# Substitutions in a nanobody against topoisomerase 6 subunit A

The target was the Topo IIA-type catalytic domain of type 2 DNA topoisomerase 6 subunit A from *Natronomonas pharaonis*. Its site was a mostly helical surface of aromatic and aliphatic side chains, mixed with charged ones.

Target sequence: TEDEIARERLIELASDFYDQFAEGEVPTMEIPTRTKSNIVFDEDKDVWVYGDRTSTRSANSVRGAQKLLKAIYTIEFLADQLEQGRSSTLRELYYLSESWDEERAQFNDQDESNQLVEDLEIVSKVTREDFHMRPEESGA

Starting nanobody (VHH) sequence: QLQLVESGGGLVQAGGSMRLSCAASGTGRVYFMGWHRQAPGKQRELVAKIILGFTFYDDSVKGRFTISRDNTKNTVYLQMNSLKVEDTAVYYCAAFADDEGLPFYWGQGTQVTVSS

Co-folded model of the target and the binder:
Amino acid sequence: TEDEIARERLIELASDFYDQFAEGEVPTMEIPTRTKSNIVFDEDKDVWVYGDRTSTRSANSVRGAQKLLKAIYTIEFLADQLEQGRSSTLRELYYLSESWDEERAQFNDQDESNQLVEDLEIVSKVTREDFHMRPEESGA
Amino acid sequence: QLQLVESGGGLVQAGGSMRLSCAASGTGRVYFMGWHRQAPGKQRELVAKIILGFTFYDDSVKGRFTISRDNTKNTVYLQMNSLKVEDTAVYYCAAFADDEGLPFYWGQGTQVTVSS
Repeated sequence: TEDEIARERLIELASDFYDQFAEGEVPTMEIPTRTKSNIVFDEDKDVWVYGDRTSTRSANSVRGAQKLLKAIYTIEFLADQLEQGRSSTLRELYYLSESWDEERAQFNDQDESNQLVEDLEIVSKVTREDFHMRPEESGA
Repeated sequence: QLQLVESGGGLVQAGGSMRLSCAASGTGRVYFMGWHRQAPGKQRELVAKIILGFTFYDDSVKGRFTISRDNTKNTVYLQMNSLKVEDTAVYYCAAFADDEGLPFYWGQGTQVTVSS
């Protein structure tokens, strides 16, 4: 199912972190560079996507280590959300992070949590809707 | 500092079974756990791991080995059935954890010897 595929993609990302550590490497995520020069046309999907240029996020600096930790907690949250059949908005994810037991993993603001979900969409090649992230509700 | 203590290794006849255990102790959270092995003259290789409740197995052990984890005890198990001589190796417990030390920890290893 779509839920199983999305959860598997999150699990595969976490599995890659494990494998990199097991091999003695500093864990990294390669995120497509978000510039106009890195936008290419995907003929199979008939849309514009980010190309092969990437920027590396690694745990070898204080900010890189914090981003990796936030990614792990977010992956765990999304995988559990999918397993439990629950959904959330991006705003709800931000506020839920305030209850996480590691303060370093909590988001500083909603822009940070939004960016991380976008990074996860790109790396895992599924959409936020596939992670059960609902759109924010508008007022009447 | 996180410490990993393996138990359960030893000598077993081909076709037999053995269960390994590994308990993690320390102050940090343990995110992922797994088993690796190193046969004489070979590099250490993954046997099985548990990532967020999902199990992964090397193809050579699928259907014969089962990994499981007790999160309340931070303990991982490896049930090994239908053992073959080629399963002979030192088996290492591994953990990805957030403790004051390194983020990835190895046990000291336990010898498994499968005789024909």

All structures and binding effects were predicted, and none of these binders was made or assayed. Numbering is sequential along each chain and follows no antibody scheme. Each mutant was built from, and compared with, the best design so far, initially the starting nanobody.

## Phe32 to Gly and Phe96 to Trp

Binder Phe32 (CDR1) rested on target Ala14 and Tyr18, and Phe96 (CDR3) on target Phe21 and Ile72. Their joint replacement was computed to be strongly unfavorable. No reliable binding pose emerged. The larger indole may not have fitted, although this mutant did not separate the substitutions.

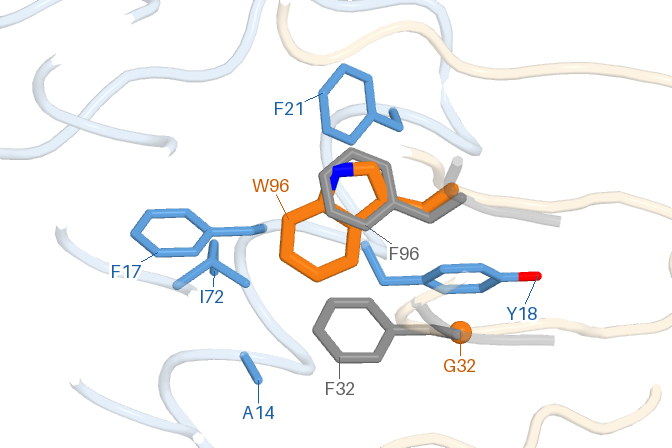
Phe96 to Trp and Phe32 to Gly (old side chains gray, new orange), with target Ala14, Tyr18, Phe21 and Ile72 in blue. Dashes in these pictures mark polar contacts in a single prediction; some don't hold up in repeat predictions, and the text doesn't count them.

## Gly34 to Trp and Leu52 to Met

Binder Gly34 (CDR1) grazed target Tyr18, while Leu52 (CDR2) lay against target Ile11 and Glu76. This pair was computed to be highly unfavorable, and the binder could not be placed with confidence. Tryptophan plausibly demanded space that glycine had never needed.

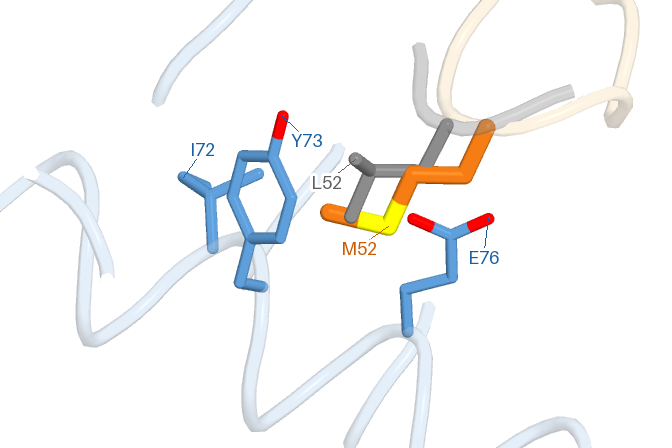
Leu52 to Met, with the old binder laid onto the new pose, near target Ile72, Tyr73 and Glu76.

## Ile51 to Val and Phe96 to Leu

Binder Ile51 (CDR2) spanned target Ile11, Ala14, Ser15 and Tyr18, and Phe96 met target Phe21 and Ile72. Shrinking both was computed to be neutral. Val51 retained target Ala14 and Tyr18, and Leu96 retained target Phe21, which may have been packing enough.

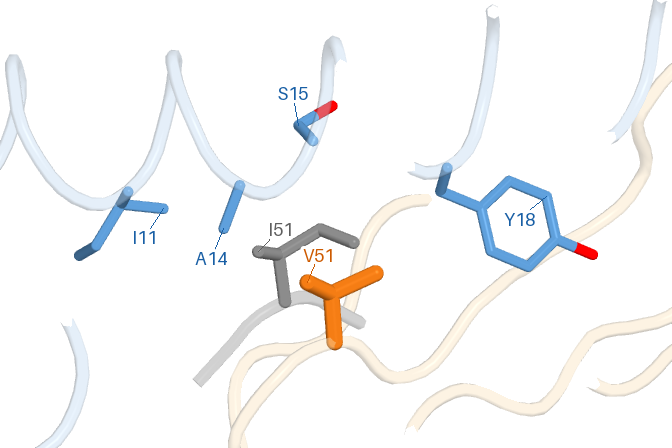
Ile51 to Val beside target Ile11, Ala14, Ser15 and Tyr18.

## Phe96 to Leu and Phe104 to Ile

In CDR3, Phe96 touched target Phe21 and Ile72, and Phe104 covered target Tyr18, Phe21 and Ala22. The computed effect was neutral. Ile104 kept the same partners, while Leu96 held only target Phe21. Neither position appeared to require an aromatic ring.

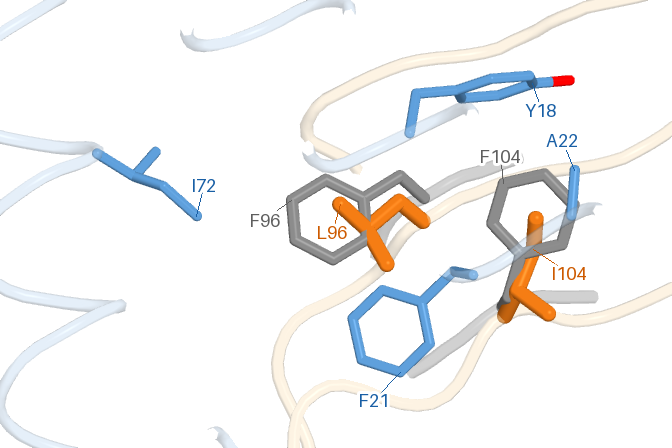
Phe104 to Ile and Phe96 to Leu, with target Tyr18, Phe21, Ala22 and Ile72.

## Lys49 to Arg

Binder Lys49 (CDR2) hydrogen-bonded to target Ser15, leaned on Tyr18 and formed a salt bridge with Asp19. Arginine was computed to make little difference. It lost the bond to the target Ser15 backbone but kept the other interactions, suggesting that either positive side chain could serve.

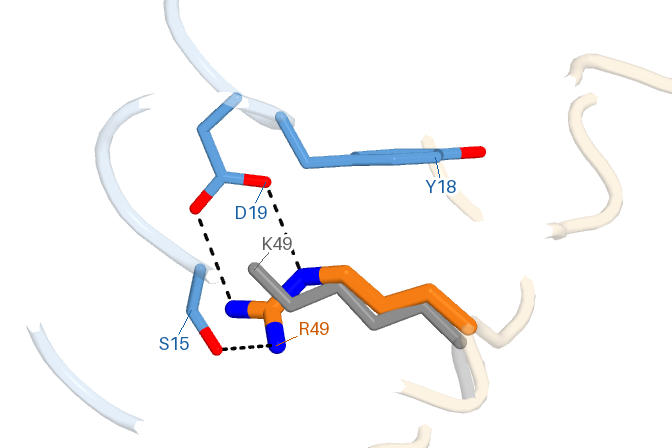
Lys49 to Arg beside target Ser15, Tyr18 and Asp19.

## Leu52 to Gln and Phe104 to Trp

Binder Leu52 contacted target Ile11 and Glu76, and Phe104 lay over target Tyr18, Phe21 and Ala22. The mutant was computed to be probably unfavorable. Gln52 hydrogen-bonded to the target Glu76 backbone but left Ile11, whereas Trp104 kept its predecessor's partners. Lost hydrophobic contact at 52 or extra bulk at 104 could have been responsible.

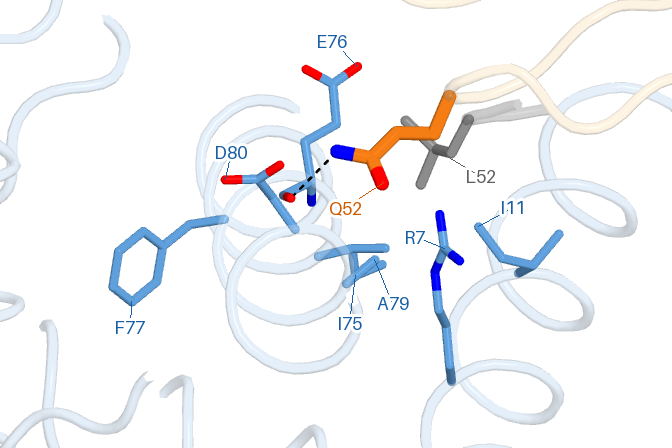
Leu52 to Gln, with target Arg7, Ile11, Ile75 and Glu76.

## Met33 to Ile and Leu52 to Met

Binder Met33 (CDR1) made only glancing contact with target Tyr18, and Leu52 sat against target Ile11 and Glu76. These substitutions were computed to be neutral. Ile33 stayed marginal, and Met52 packed against target Ile11 and Ile75. This tolerance of methionine pointed to Trp34 as the likely cause of the earlier loss.

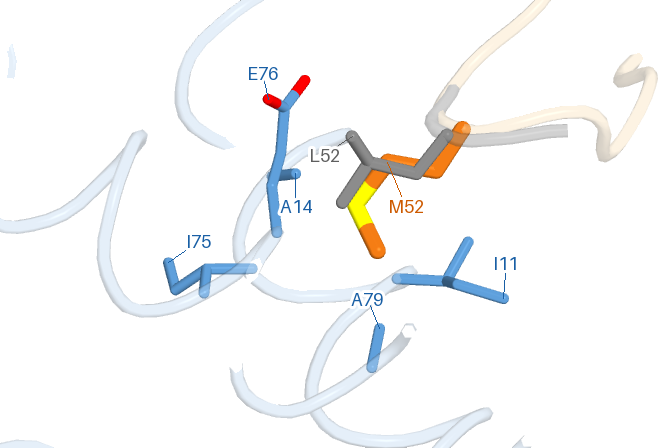
Leu52 to Met among target Ile11, Ala14, Ile75, Glu76 and Ala79.

## Phe32 to Leu and Ile51 to Leu

Binder Phe32 and Ile51 shared target Ala14 and Tyr18, with the isoleucine also reaching target Ile11 and Ser15. Leucine at both positions was computed to be unfavorable. Both leucines kept target Tyr18, but neither reached Ala14, and Leu51 also left target Ile11. Uncovering that stretch of helix may have been costly, though neither substitution was examined alone.

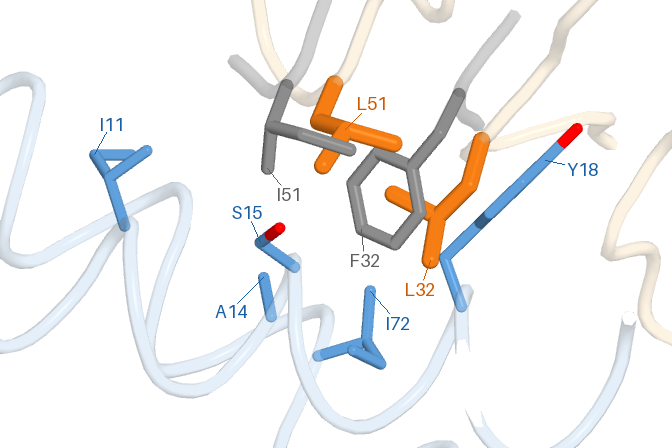
Ile51 to Leu and Phe32 to Leu, with target Ile11, Ala14, Ser15 and Tyr18.

## Tyr31 to Phe and Phe54 to Lys

Binder Tyr31 (CDR1) nestled against target Leu69, Ile72 and Tyr73, hydrogen-bonding to the last, while Phe54 (CDR2) lay on target Arg7 and Ile11. The pair was computed to be favorable and replaced the start as the best design so far. Phe31 contacted target Ile72, Tyr73 and Glu76. Lys54 kept target Ile11 and formed a salt bridge with Glu8. Lysine's hydrocarbon stem and charged tip probably suited this mixed surface, but either substitution could have supplied the gain.

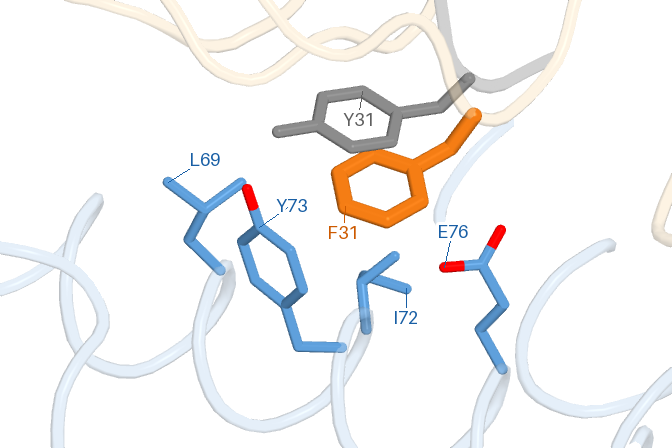
Tyr31 to Phe beside target Leu69, Ile72, Tyr73 and Glu76.

## Ile51 to Val and Pro103 to Ser

Binder Ile51 covered target Ile11, Ala14, Ser15 and Tyr18, and Pro103 (CDR3) rested on target Phe21. Essentially no change was computed. Val51 held target Ala14 and Ser15, while Ser103 scarcely reached target Phe21. Valine, branched like isoleucine, again seemed adequate, and the proline contact appeared dispensable.

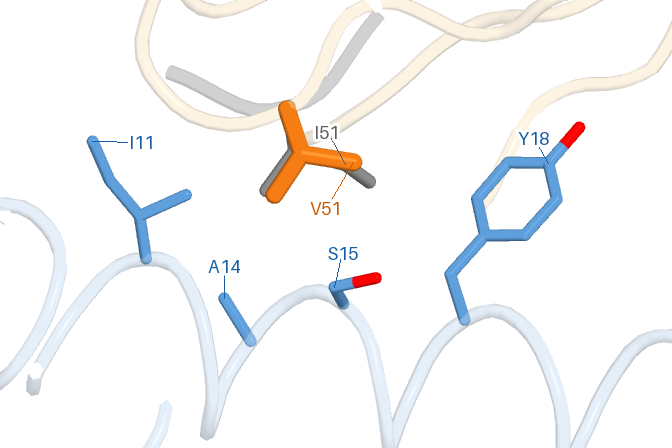
Ile51 to Val, with target Ile11, Ala14, Ser15 and Tyr18.

## Leu52 to Val and Asp98 to Tyr

Binder Leu52 touched target Ile11 and Glu76 and made a backbone hydrogen bond to Arg7. Asp98 (CDR3) contacted target Leu69, hydrogen-bonded to Tyr73 and formed a salt bridge with Arg104. The mutant was computed to be neutral. Val52 lost only target Glu76. Tyr98 lay against target Leu69, Glu102 and Arg104, hydrogen-bonding to the arginine, which perhaps offset the missing salt bridge.

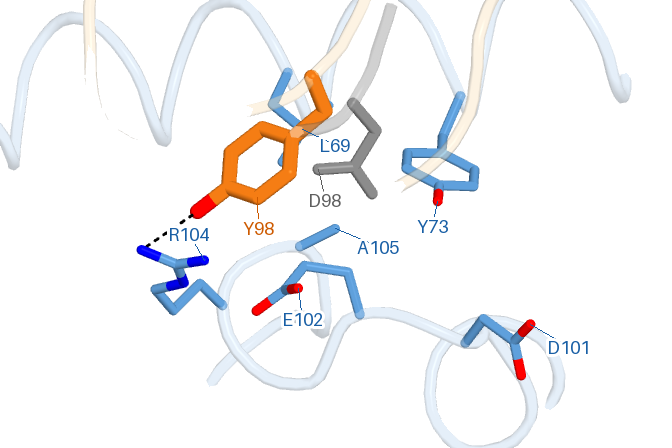
Asp98 to Tyr among target Leu69, Tyr73, Glu102 and Arg104.

## Leu102 to Val

Binder Leu102 (CDR3) touched target Ala59. Shortening it was computed to be neutral. Val102 had no persistent target partner, so the original contact probably contributed little.

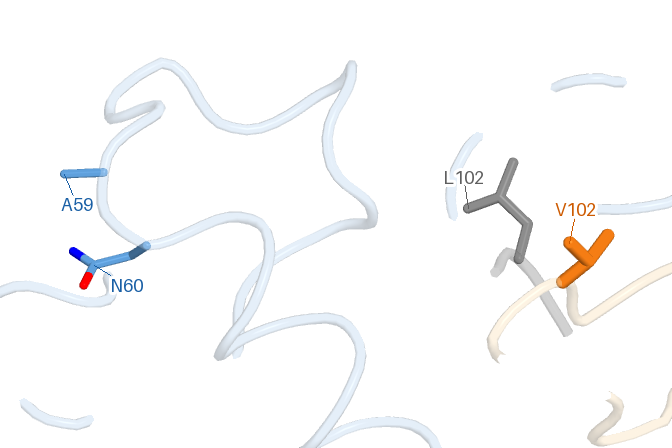
Leu102 to Val near target Ala59 and Asn60.

## Phe32 to Gly

Binder Phe32 now lay against target Ala14, Tyr18 and Ile72. Removing its side chain was computed to be neutral. Gly32 made no lasting contact, and the salt bridges of binder Lys54 and Asp98 disappeared, so the contacts did not explain the tolerance. The result implicated Trp96 in the first mutant, although the background had since changed.

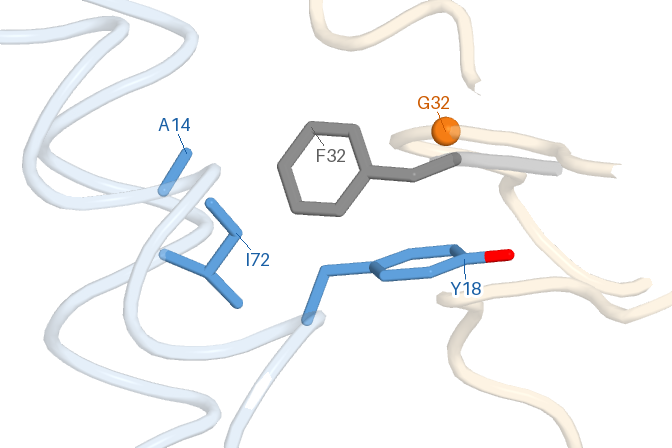
Phe32 to Gly, with target Ala14, Tyr18 and Ile72.

## Asp98 to Leu and Phe104 to Val

Binder Asp98 engaged target Leu69, Tyr73 and Arg104, while binder Phe104 covered target Tyr18, Phe21 and Ala22. The combination was computed to be slightly favorable and became the best design so far. Leu98 kept only target Leu69, and Val104 kept target Phe21 and Ala22. The reduced contacts did not account for the gain. Leucine may have been cheaper to bury than aspartate, but its effect was not isolated.

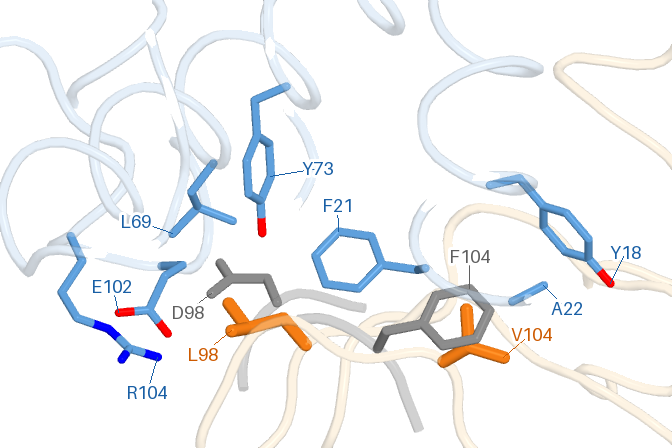
Asp98 to Leu and Phe104 to Val, with target Tyr18, Phe21, Ala22, Leu69, Tyr73 and Arg104.

## Phe96 to Leu and Val104 to Phe

Binder Phe96 now touched target Phe17, Tyr18, Phe21 and Ile72, and Val104 met target Phe21 and Ala22. The exchange was computed to be neutral. Leu96 lost target Ile72 while Phe104 regained target Tyr18, changes that may have balanced.

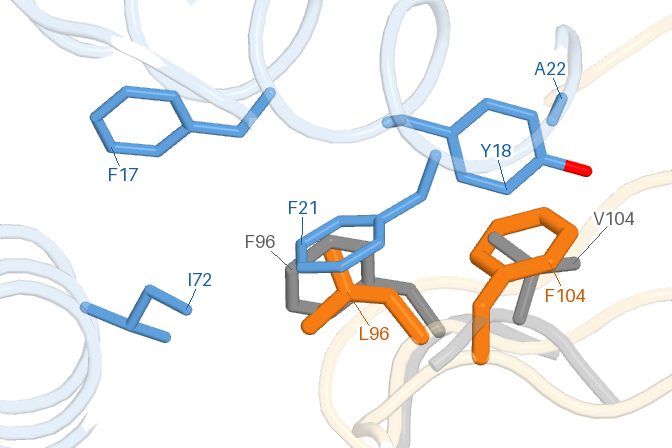
Phe96 to Leu and Val104 to Phe among target Phe17, Tyr18, Phe21, Ala22 and Ile72.

## Pro103 to Glu

Binder Pro103 by now only brushed target Phe21. Glutamate was computed to be favorable and was carried forward. Glu103 remained equally peripheral, so direct contacts offered no explanation. Altered CDR3 conformation or charge may have contributed.

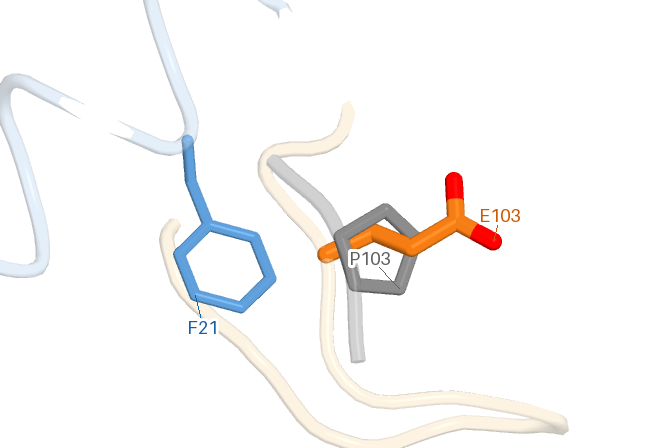
Pro103 to Glu beside target Phe21.

## The combined substitutions

The best design overall carried Tyr31 to Phe, Phe54 to Lys, Asp98 to Leu, Pro103 to Glu and Phe104 to Val. Together these were computed to be strongly favorable relative to the start, with a confidently modelled interface.

Final sequence: QLQLVESGGGLVQAGGSMRLSCAASGTGRVFFMGWHRQAPGKQRELVAKIILGKTFYDDSVKGRFTISRDNTKNTVYLQMNSLKVEDTAVYYCAAFALDEGLEVYWGQGTQVTVSS

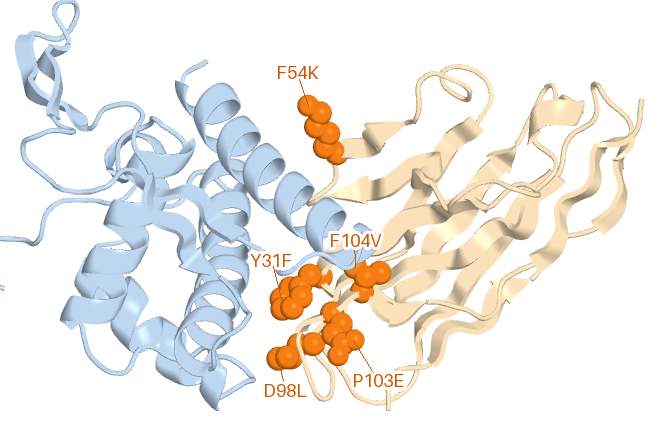
The whole final complex, with the target pale blue, the binder pale orange and side chains that differ from the start as orange spheres.

## What the predictions favored

The predictions favored hydrophobic coverage of the target helices. Binder Ile51 and Leu52 covered the region around target Ile11, binder Phe96 and Val104 met target Phe21, and binder Phe31 and Leu98 lay on target Ile72 and Leu69, respectively. Moderate size generally seemed sufficient: paired substitutions tolerated valine at 51, valine or methionine at 52, leucine at 96 and isoleucine at 104.

Polar contacts complemented this packing. Framework His36 hydrogen-bonded to target Tyr18, and positive side chains met acidic ones: binder Lys49 (or arginine) with target Asp19, Lys54 with target Glu8, and Arg29 with target Glu76 and Asp101. Glutamate was preferred to proline at binder position 103 despite minimal contact.

The predictions argued against leucine at both 32 and 51 and, less certainly, against glutamine at 52 combined with tryptophan at 104. Most strongly disfavored were the mutants carrying tryptophan at binder position 34 or 96, where there was probably too little room for it.